Q: The target is the flagellar FliJ protein.

Target sequence: MASNHAFEVAIDLAARQRDAARNALVQLRGHLARAQTQLHQLASYAQETRQRWGPREGAQLQPEVLRHQRQFLQRLEHTMQLQQGVVHEHEQRLARAVAALAAAEARLASLRQVLERRLRALALQQARREQKQTDELAMQRHVRGAGRQLTQGI

Starting minibinder: MVEEIKKMSIDELKEFAKERGDPGFLAHLNVYEKHHPDMDAEELQKELQEDALFALSPEELAAS

A model of the two together, with the target as the first chain:
Amino acid sequence: MASNHAFEVAIDLAARQRDAARNALVQLRGHLARAQTQLHQLASYAQETRQRWGPREGAQLQPEVLRHQRQFLQRLEHTMQLQQGVVHEHEQRLARAVAALAAAEARLASLRQVLERRLRALALQQARREQKQTDELAMQRHVRGAGRQLTQGI
Amino acid sequence: MVEEIKKMSIDELKEFAKERGDPGFLAHLNVYEKHHPDMDAEELQKELQEDALFALSPEELAAS
Repeated sequence: MASNHAFEVAIDLAARQRDAARNALVQLRGHLARAQTQLHQLASYAQETRQRWGPREGAQLQPEVLRHQRQFLQRLEHTMQLQQGVVHEHEQRLARAVAALAAAEARLASLRQVLERRLRALALQQARREQKQTDELAMQRHVRGAGRQLTQGI
Repeated sequence: MVEEIKKMSIDELKEFAKERGDPGFLAHLNVYEKHHPDMDAEELQKELQEDALFALSPEELAAS
């Protein structure tokens, strides 16, 4: 009695934990997709910028302009490295979230299977009890009918 | 153009990038700003203003 209620409480908690893990996974996938899009845009821009301001085209610029150009390209490359780190961190968080969801689903399924087995066992036990009561009532009618027959054999 | 860029706030630089259809430069502005929360605001703005000059073509920059 108390242990079935405990299993029901545990299942409810496990289901909420599974739902939370699922929601976290969905959000992390969105974060990763946005970070990847920004990285792709940065990589394309960096390539385009190197072609526009590269050694072949930039060789005719004043020394001061070349120095500023180099600083810009360095900042752009640094920005790309920062975004690569963001993508990597999100990938690691996603991998952990996938594992967490799988574990939460496994725990929920395991708890539900145990409760289902317990409920089937209780239902079988009750069916056996009801059959025994039905058989006893039928036997009482048989005995009572036999007694009536003896009484009527008047 | 150059003079206008040197007066822009970071938010104005982002709008400048959007108006030019330059998602790569916009991404640079957003990511660089995000990772430098402790940098002096005026110094950060000056750096990004300088970067915006090189978002122009070499011809645009030379004409200014």

A: The structures and binding outcomes here are all predictions, with no measurements behind them.

Q: In the first trial, what happens to binding when the binder's Phe54 changes to Met?

A: Binding probably improves. Met keeps Phe's contacts with target His68, Gln69 and Phe72, but loses Val65 and Trp53, including a backbone hydrogen bond to the latter. Binder Phe25 now reaches target Phe72, though the contacts do not clearly explain the gain. This becomes the running best.

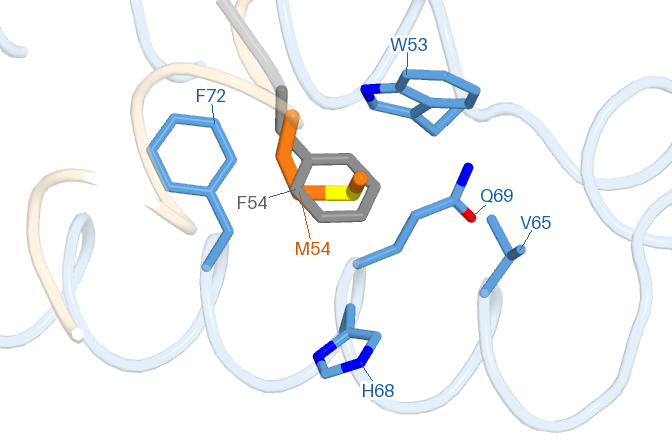
Phe54 to Met beside target Trp53, Val65, His68, Gln69 and Phe72, with the old side chain gray, the new one orange and target residues blue. In every panel, a dashed line is a polar contact in that particular model; the text counts only contacts that most of the models share.

Q: What is the expected affinity change for Pro23 to Ser, His28 to Phe, His36 to Glu and Met54 back to Phe?

A: A large decrease, so the running best stands. Phe28 gains target Phe72 but cannot make histidine's hydrogen bond to Thr79. Glu36 loses a faint contact with target His78 and Leu82, Ser23 remains peripheral, and Phe54 regains target Val65. Binder Glu47 and Glu50 also let go of target Arg75. The polar losses may matter, but no single substitution can be blamed.

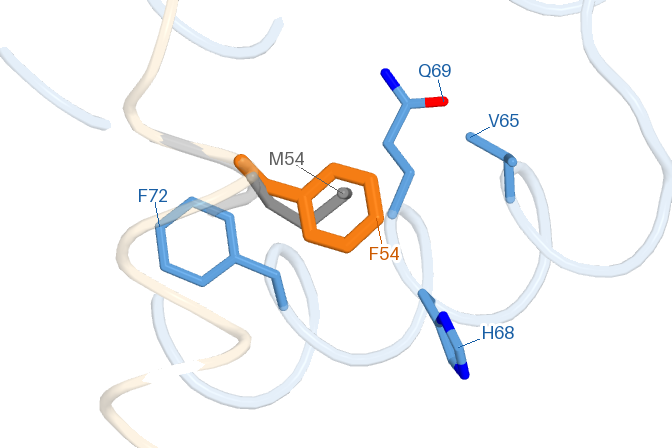
Met54 to Phe beside target Val65, His68, Gln69 and Phe72.

Q: Is Asp22 to Asn with Met54 to Phe worth pursuing?

A: Yes, it is predicted to bind better, and both substitutions enter the running best. Neutral Asn22, in a loop, rests against target Tyr45, which Asp only grazes. Phe54 recovers its contact and backbone hydrogen bond with target Trp53. Since Met is favored when position 54 changes alone, Asn22 is the likelier source of the gain.

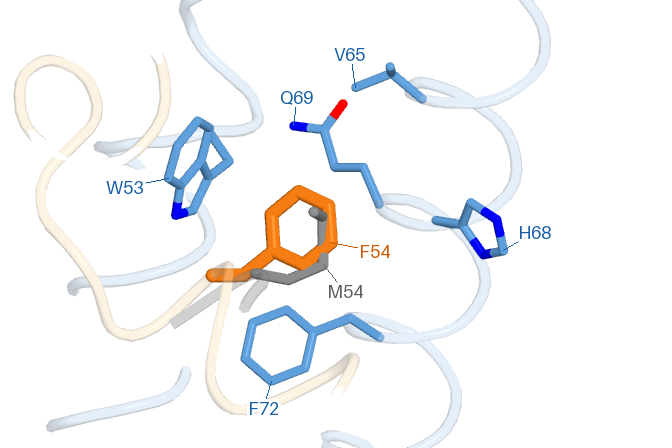
Met54 to Phe among target Trp53, Val65, His68, Gln69 and Phe72.

Q: What happens when the binder carries Ala27 to Lys and Asn30 to Asp?

A: Binding probably deteriorates, and neither is kept. In the binder's third helix, Lys27 retains target Leu42 and reaches Gln38, while Asp30 loses a slight contact with that glutamine. Binder Pro23, His28 and Val31 lose packing against target Gln41, Thr79 and Gln83, respectively, suggesting that the helix sits less snugly.

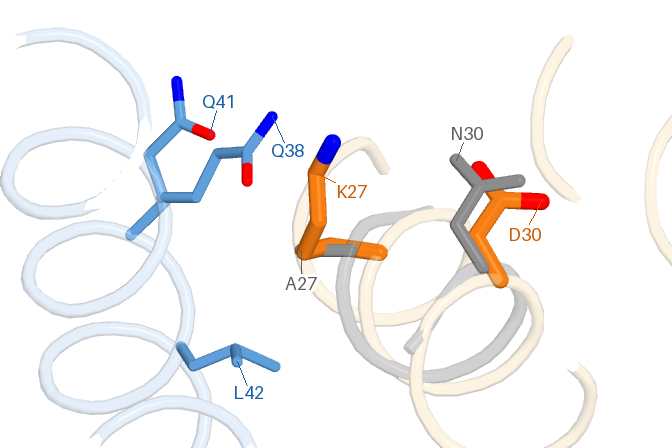
Ala27 to Lys and Asn30 to Asp near target Gln38, Gln41 and Leu42.

Q: What affinity change is expected from Pro23 to Asn with Glu50 to Asp?

A: None to speak of, so the running best stays. Asn23 meets target Gln41 as proline does. The shorter Asp50 loses the salt bridge to target Arg75, which suggests that this particular bridge is dispensable.

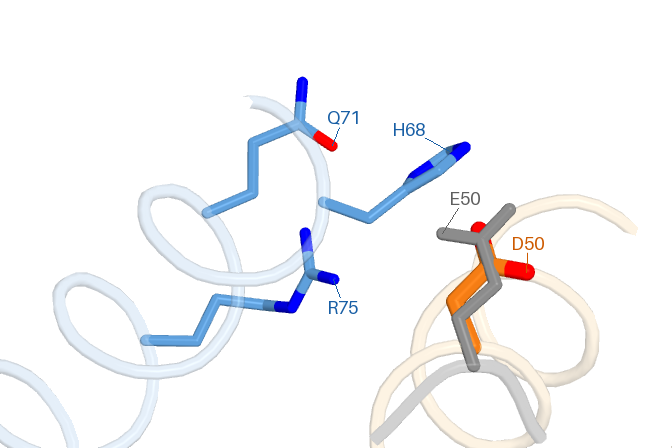
Glu50 to Asp near target His68, Gln71 and Arg75.

Q: Is His35 to Ile with Leu56 to Asp worth pursuing?

A: No, it is predicted to bind far worse. Ile35 keeps target Leu82 and adds Thr79, while loop residue Asp56 loses leucine's light touch on target Arg52 and Trp53. Binder Asn22 also leaves target Tyr45. Removing a polar ring or charging the loop could be costly, but these modest contact changes do not explain so large a drop.

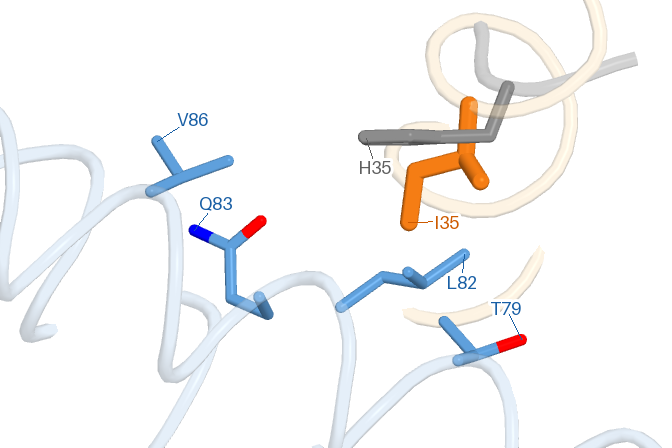
His35 to Ile beside target Thr79, Leu82, Gln83 and Val86.

Q: What happens to binding with Val31 to Ala and Asp51 to Asn?

A: It probably deteriorates sharply, and the pair is dropped. The smaller Ala31 touches target Leu42 instead of Thr79 and Gln83. In the binder's fourth helix, Asn51 loses target Phe72 and replaces the salt bridge to Arg75 with a hydrogen bond. Lost nonpolar bulk, lost charge or both could be responsible.

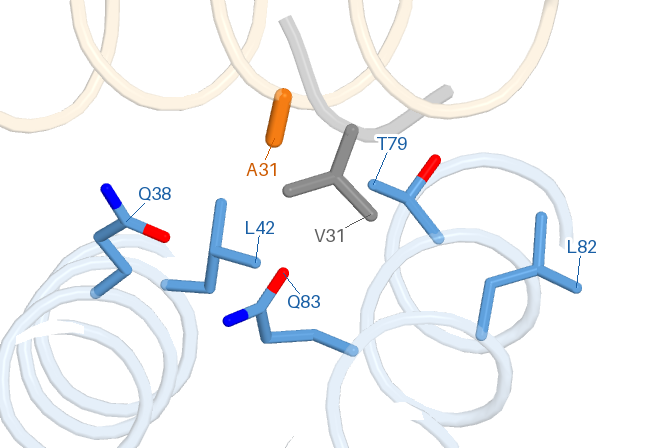
Val31 to Ala among target Gln38, Leu42, Thr79, Leu82 and Gln83.

Q: What is the expected affinity change for His28 to Tyr alone?

A: Essentially none, so the running best keeps His. The larger ring gains target Leu42 and Phe72 but gives up Arg75 and the hydrogen bond to Thr79. Binder Glu47 and Glu50 also lose target Arg75. Added nonpolar contact may offset the polar losses.

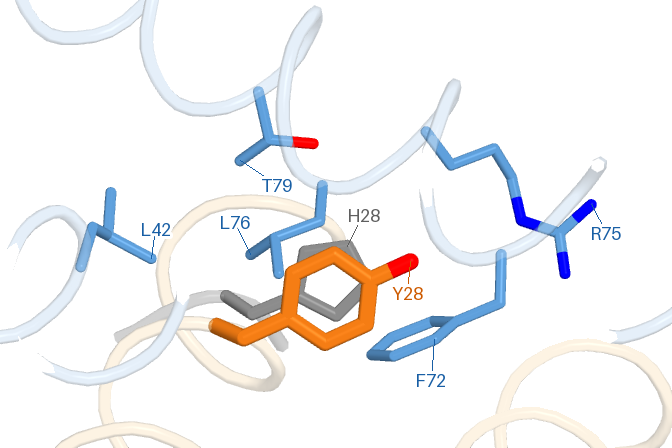
His28 to Tyr among target Leu42, Phe72, Arg75, Leu76 and Thr79.

Q: Is Phe25 to Leu worth pursuing?

A: Not for binding, which is predicted to be unchanged. Both side chains lie against target Tyr45, so that contact apparently needs no aromatic partner. Phe25 stays.

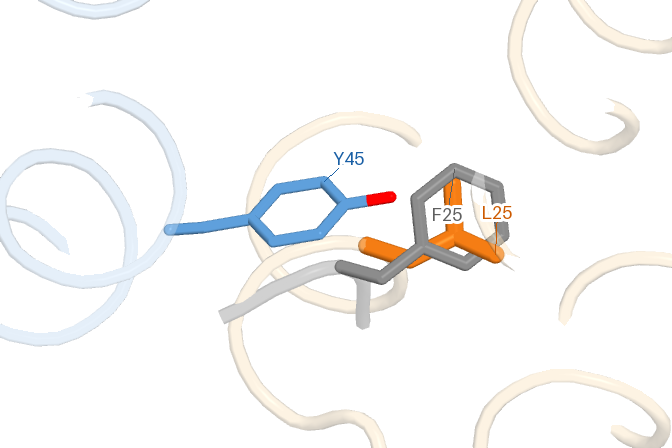
Phe25 to Leu beside target Tyr45.

Q: What happens when the binder carries Gly21 to Asn, Gly24 to Asn, His28 to Tyr and Leu61 to Phe?

A: Binding probably improves, and all four enter the running best. Asn21 makes no lasting target contact. Asn24 settles against target Gln41 and Tyr45, which glycine only skims, and hydrogen bonds to Glu48. Tyr28 trades target Arg75 and Thr79 for Leu42 and Phe72 while keeping Leu76. In the fifth helix, binder Phe61 extends beyond target Trp53 to Val65 and the target's own Leu61. Fuller coverage of these hydrophobic patches plausibly helps, but this trial isolates no substitution.

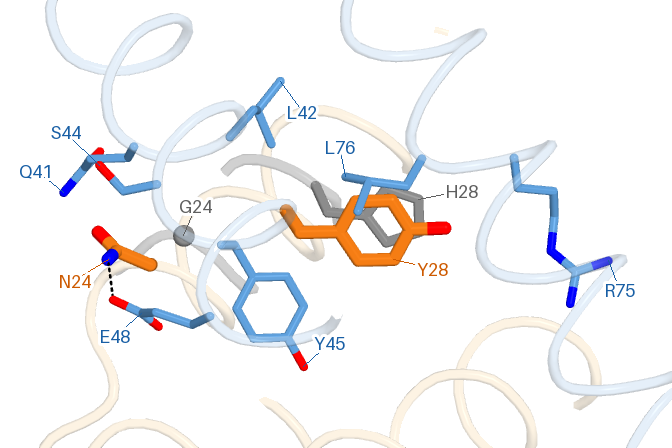
His28 to Tyr and Gly24 to Asn near target Gln41, Leu42, Tyr45, Glu48, Arg75 and Leu76.

Q: What affinity change is expected from Phe54 to Gln with Leu56 to Phe?

A: A decrease, so neither is kept. Gln54 loses target Val65 and the backbone hydrogen bonds to Arg52 and Trp53. Phe56 loses leucine's backbone bond to target Trp53, and binder Pro58 leaves target Arg52 and Trp53. Together the substitutions seem to loosen this end of the interface.

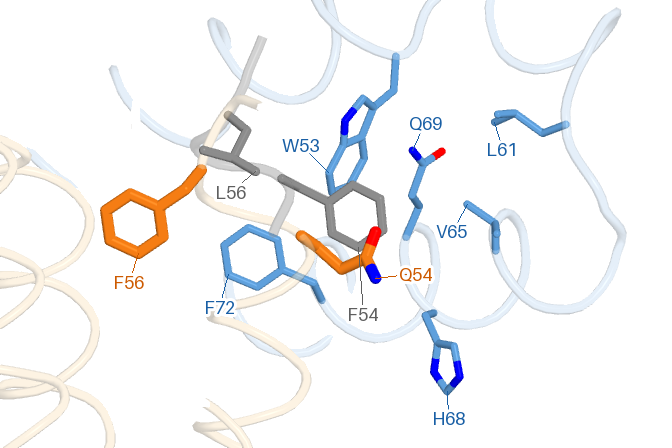
Phe54 to Gln and Leu56 to Phe near target Trp53, Leu61, Val65, His68, Gln69 and Phe72.

Q: Is Asn24 to Thr with Glu47 to Gln worth pursuing?

A: Not for binding; the prediction is about the same, and the running best stands. Thr24 preserves the hydrogen bond to target Glu48 and the contacts with Gln41 and Tyr45. Gln47 still lies against target Arg75, suggesting that position 47 needs no charge.

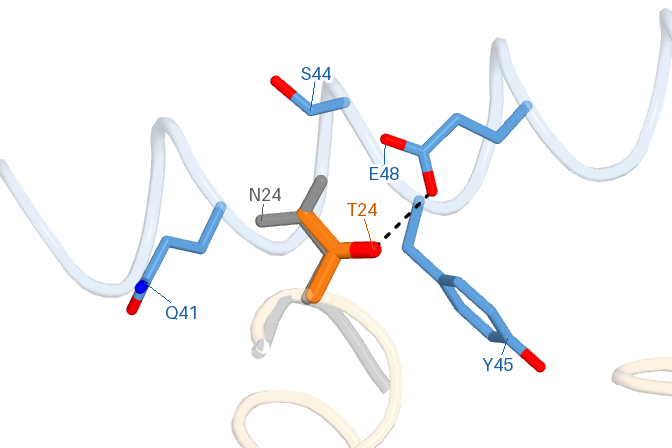
Asn24 to Thr beside target Gln41, Ser44, Tyr45 and Glu48.

Q: What happens with Asn24 to Gly and Glu47 to Ile?

A: Binding probably stays level, and neither is adopted. Gly24 gives up the hydrogen bond to target Glu48, Ile47 maintains contact with target Arg75, and binder Ala27 regains target Leu42. Binder Lys34 and His35 lose hydrogen bonds to target Gln38 and Gln83, respectively. Unless Ile47 compensates, Asn24 contributes less than its contacts suggest.

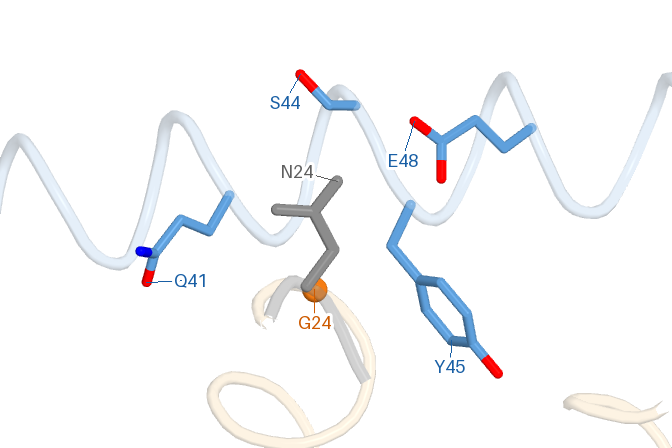
Asn24 to Gly beside target Gln41, Ser44, Tyr45 and Glu48.

Q: What is the expected affinity change for Asp51 to Trp?

A: A decrease, so Asp stays. Trp still touches target Phe72 and Arg75 but cannot form a salt bridge, and a new bridge from binder Glu47 to that arginine does not rescue it. Binder Val31 also loses target Thr79, and binder Phe54 loses target Val65. A small, acidic side chain appears to suit this site, consistent with the trial containing Asn51.

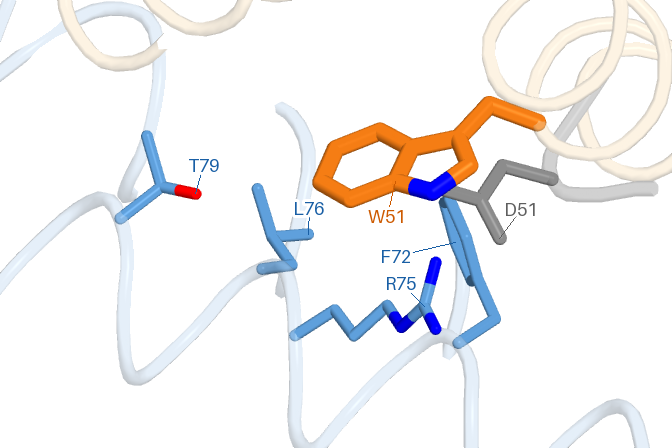
Asp51 to Trp beside target Phe72, Arg75, Leu76 and Thr79.

Q: Is Phe25 to Gln worth pursuing?

A: Not for binding, which is modelled as unchanged, so it is not kept. Gln meets target Tyr45 just as Phe and Leu do, implying a tolerant position. Losses elsewhere, including binder Phe61's contact with target Leu61, carry no evident cost.

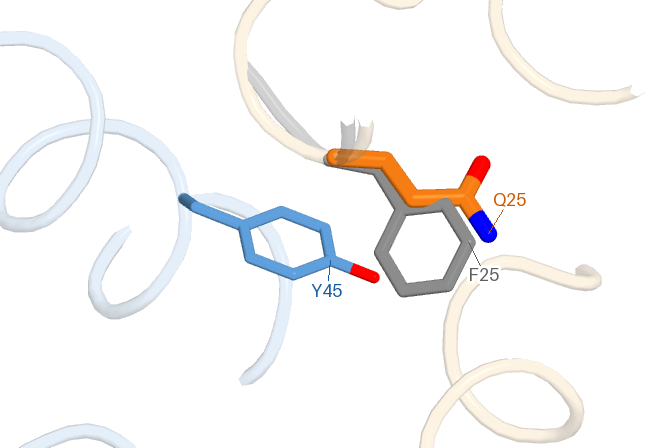
Phe25 to Gln beside target Tyr45.

Q: What happens when the binder carries Phe54 to Asn and Ala55 to Lys?

A: Binding probably deteriorates greatly, and the running best stands. The small, polar Asn54 retains target Phe72 and the backbone bond to Arg52, but loses Trp53, Val65, His68 and Gln69. Lys55 reaches target Tyr45 and forms a salt bridge with Glu48, yet sits near the target's positively charged Arg52. Binder Leu56 also loses its backbone bond to target Trp53. Lost packing and charge repulsion may both contribute.

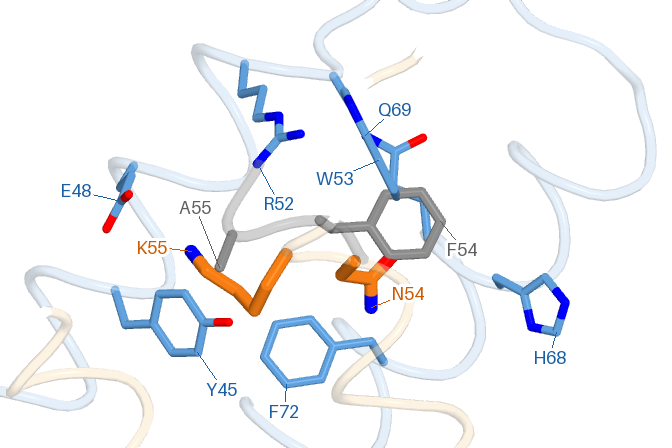
Phe54 to Asn and Ala55 to Lys near target Tyr45, Glu48, Arg52, Trp53, His68, Gln69 and Phe72.

Q: What affinity change is expected from Tyr28 to His with Val31 to Leu?

A: A large decrease, so both are dropped. His28 keeps target Leu76 but loses Leu42 and Phe72. Leu31 loses target Thr79, and binder Lys34 loses its hydrogen bonds to target Gln38 and Gln83. Because His and Tyr perform alike in an earlier design, a poor fit of the longer Leu31 is plausible, though it is not tested alone.

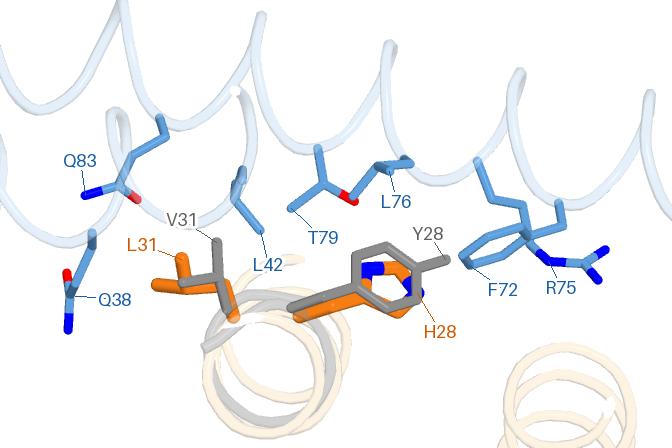
Tyr28 to His and Val31 to Leu near target Gln38, Leu42, Phe72, Leu76, Thr79 and Gln83.

Q: Which design is best overall?

A: The one that differs from the start by Gly21 to Asn, Asp22 to Asn, Gly24 to Asn, His28 to Tyr and Leu61 to Phe. It is predicted to bind far better than the starting design, and its interface is modelled with confidence.

Its sequence: MVEEIKKMSIDELKEFAKERNNPNFLAYLNVYEKHHPDMDAEELQKELQEDALFALSPEEFAAS

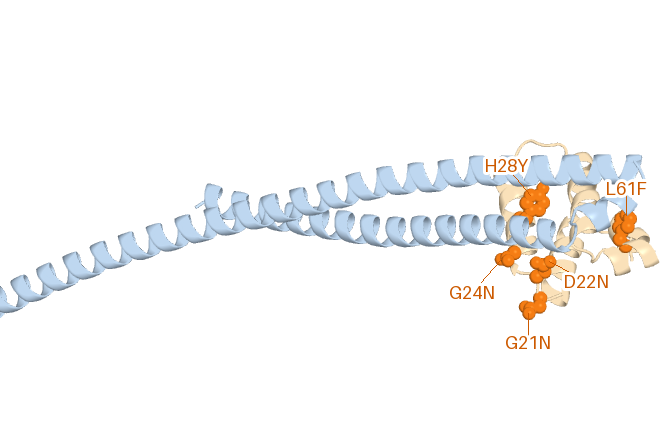
The whole final complex, with the target pale blue, the binder pale orange and side chains that differ from the start as orange spheres.

Q: What does this target want from a binder?

A: The predictions favor hydrophobic coverage of two patches, along with a well-placed negative charge. At the first patch, binder Tyr28 covers target Leu42, Phe72 and Leu76, while compact Val31 fits among target Gln38, Leu42, Thr79 and Gln83. At the second, a large nonpolar residue at binder position 54, Phe or Met, meets target His68, Gln69 and Phe72. Beside it, binder Phe61 covers target Trp53 and Val65, and backbone hydrogen bonds hold target Arg52 and Trp53. The charge comes from binder Asp51, paired with target Arg75. Binder positions 24, 25, 47 and 50 appear more forgiving.

The predictions disfavor replacing Asp51 with a neutral residue. They also go against designs with a smaller or larger residue at 31, a polar amide at 54, Lys at 27 or 55, Asp at 30, or replacements for His35 and Leu56, though these warnings come from combined substitutions whose individual costs remain uncertain.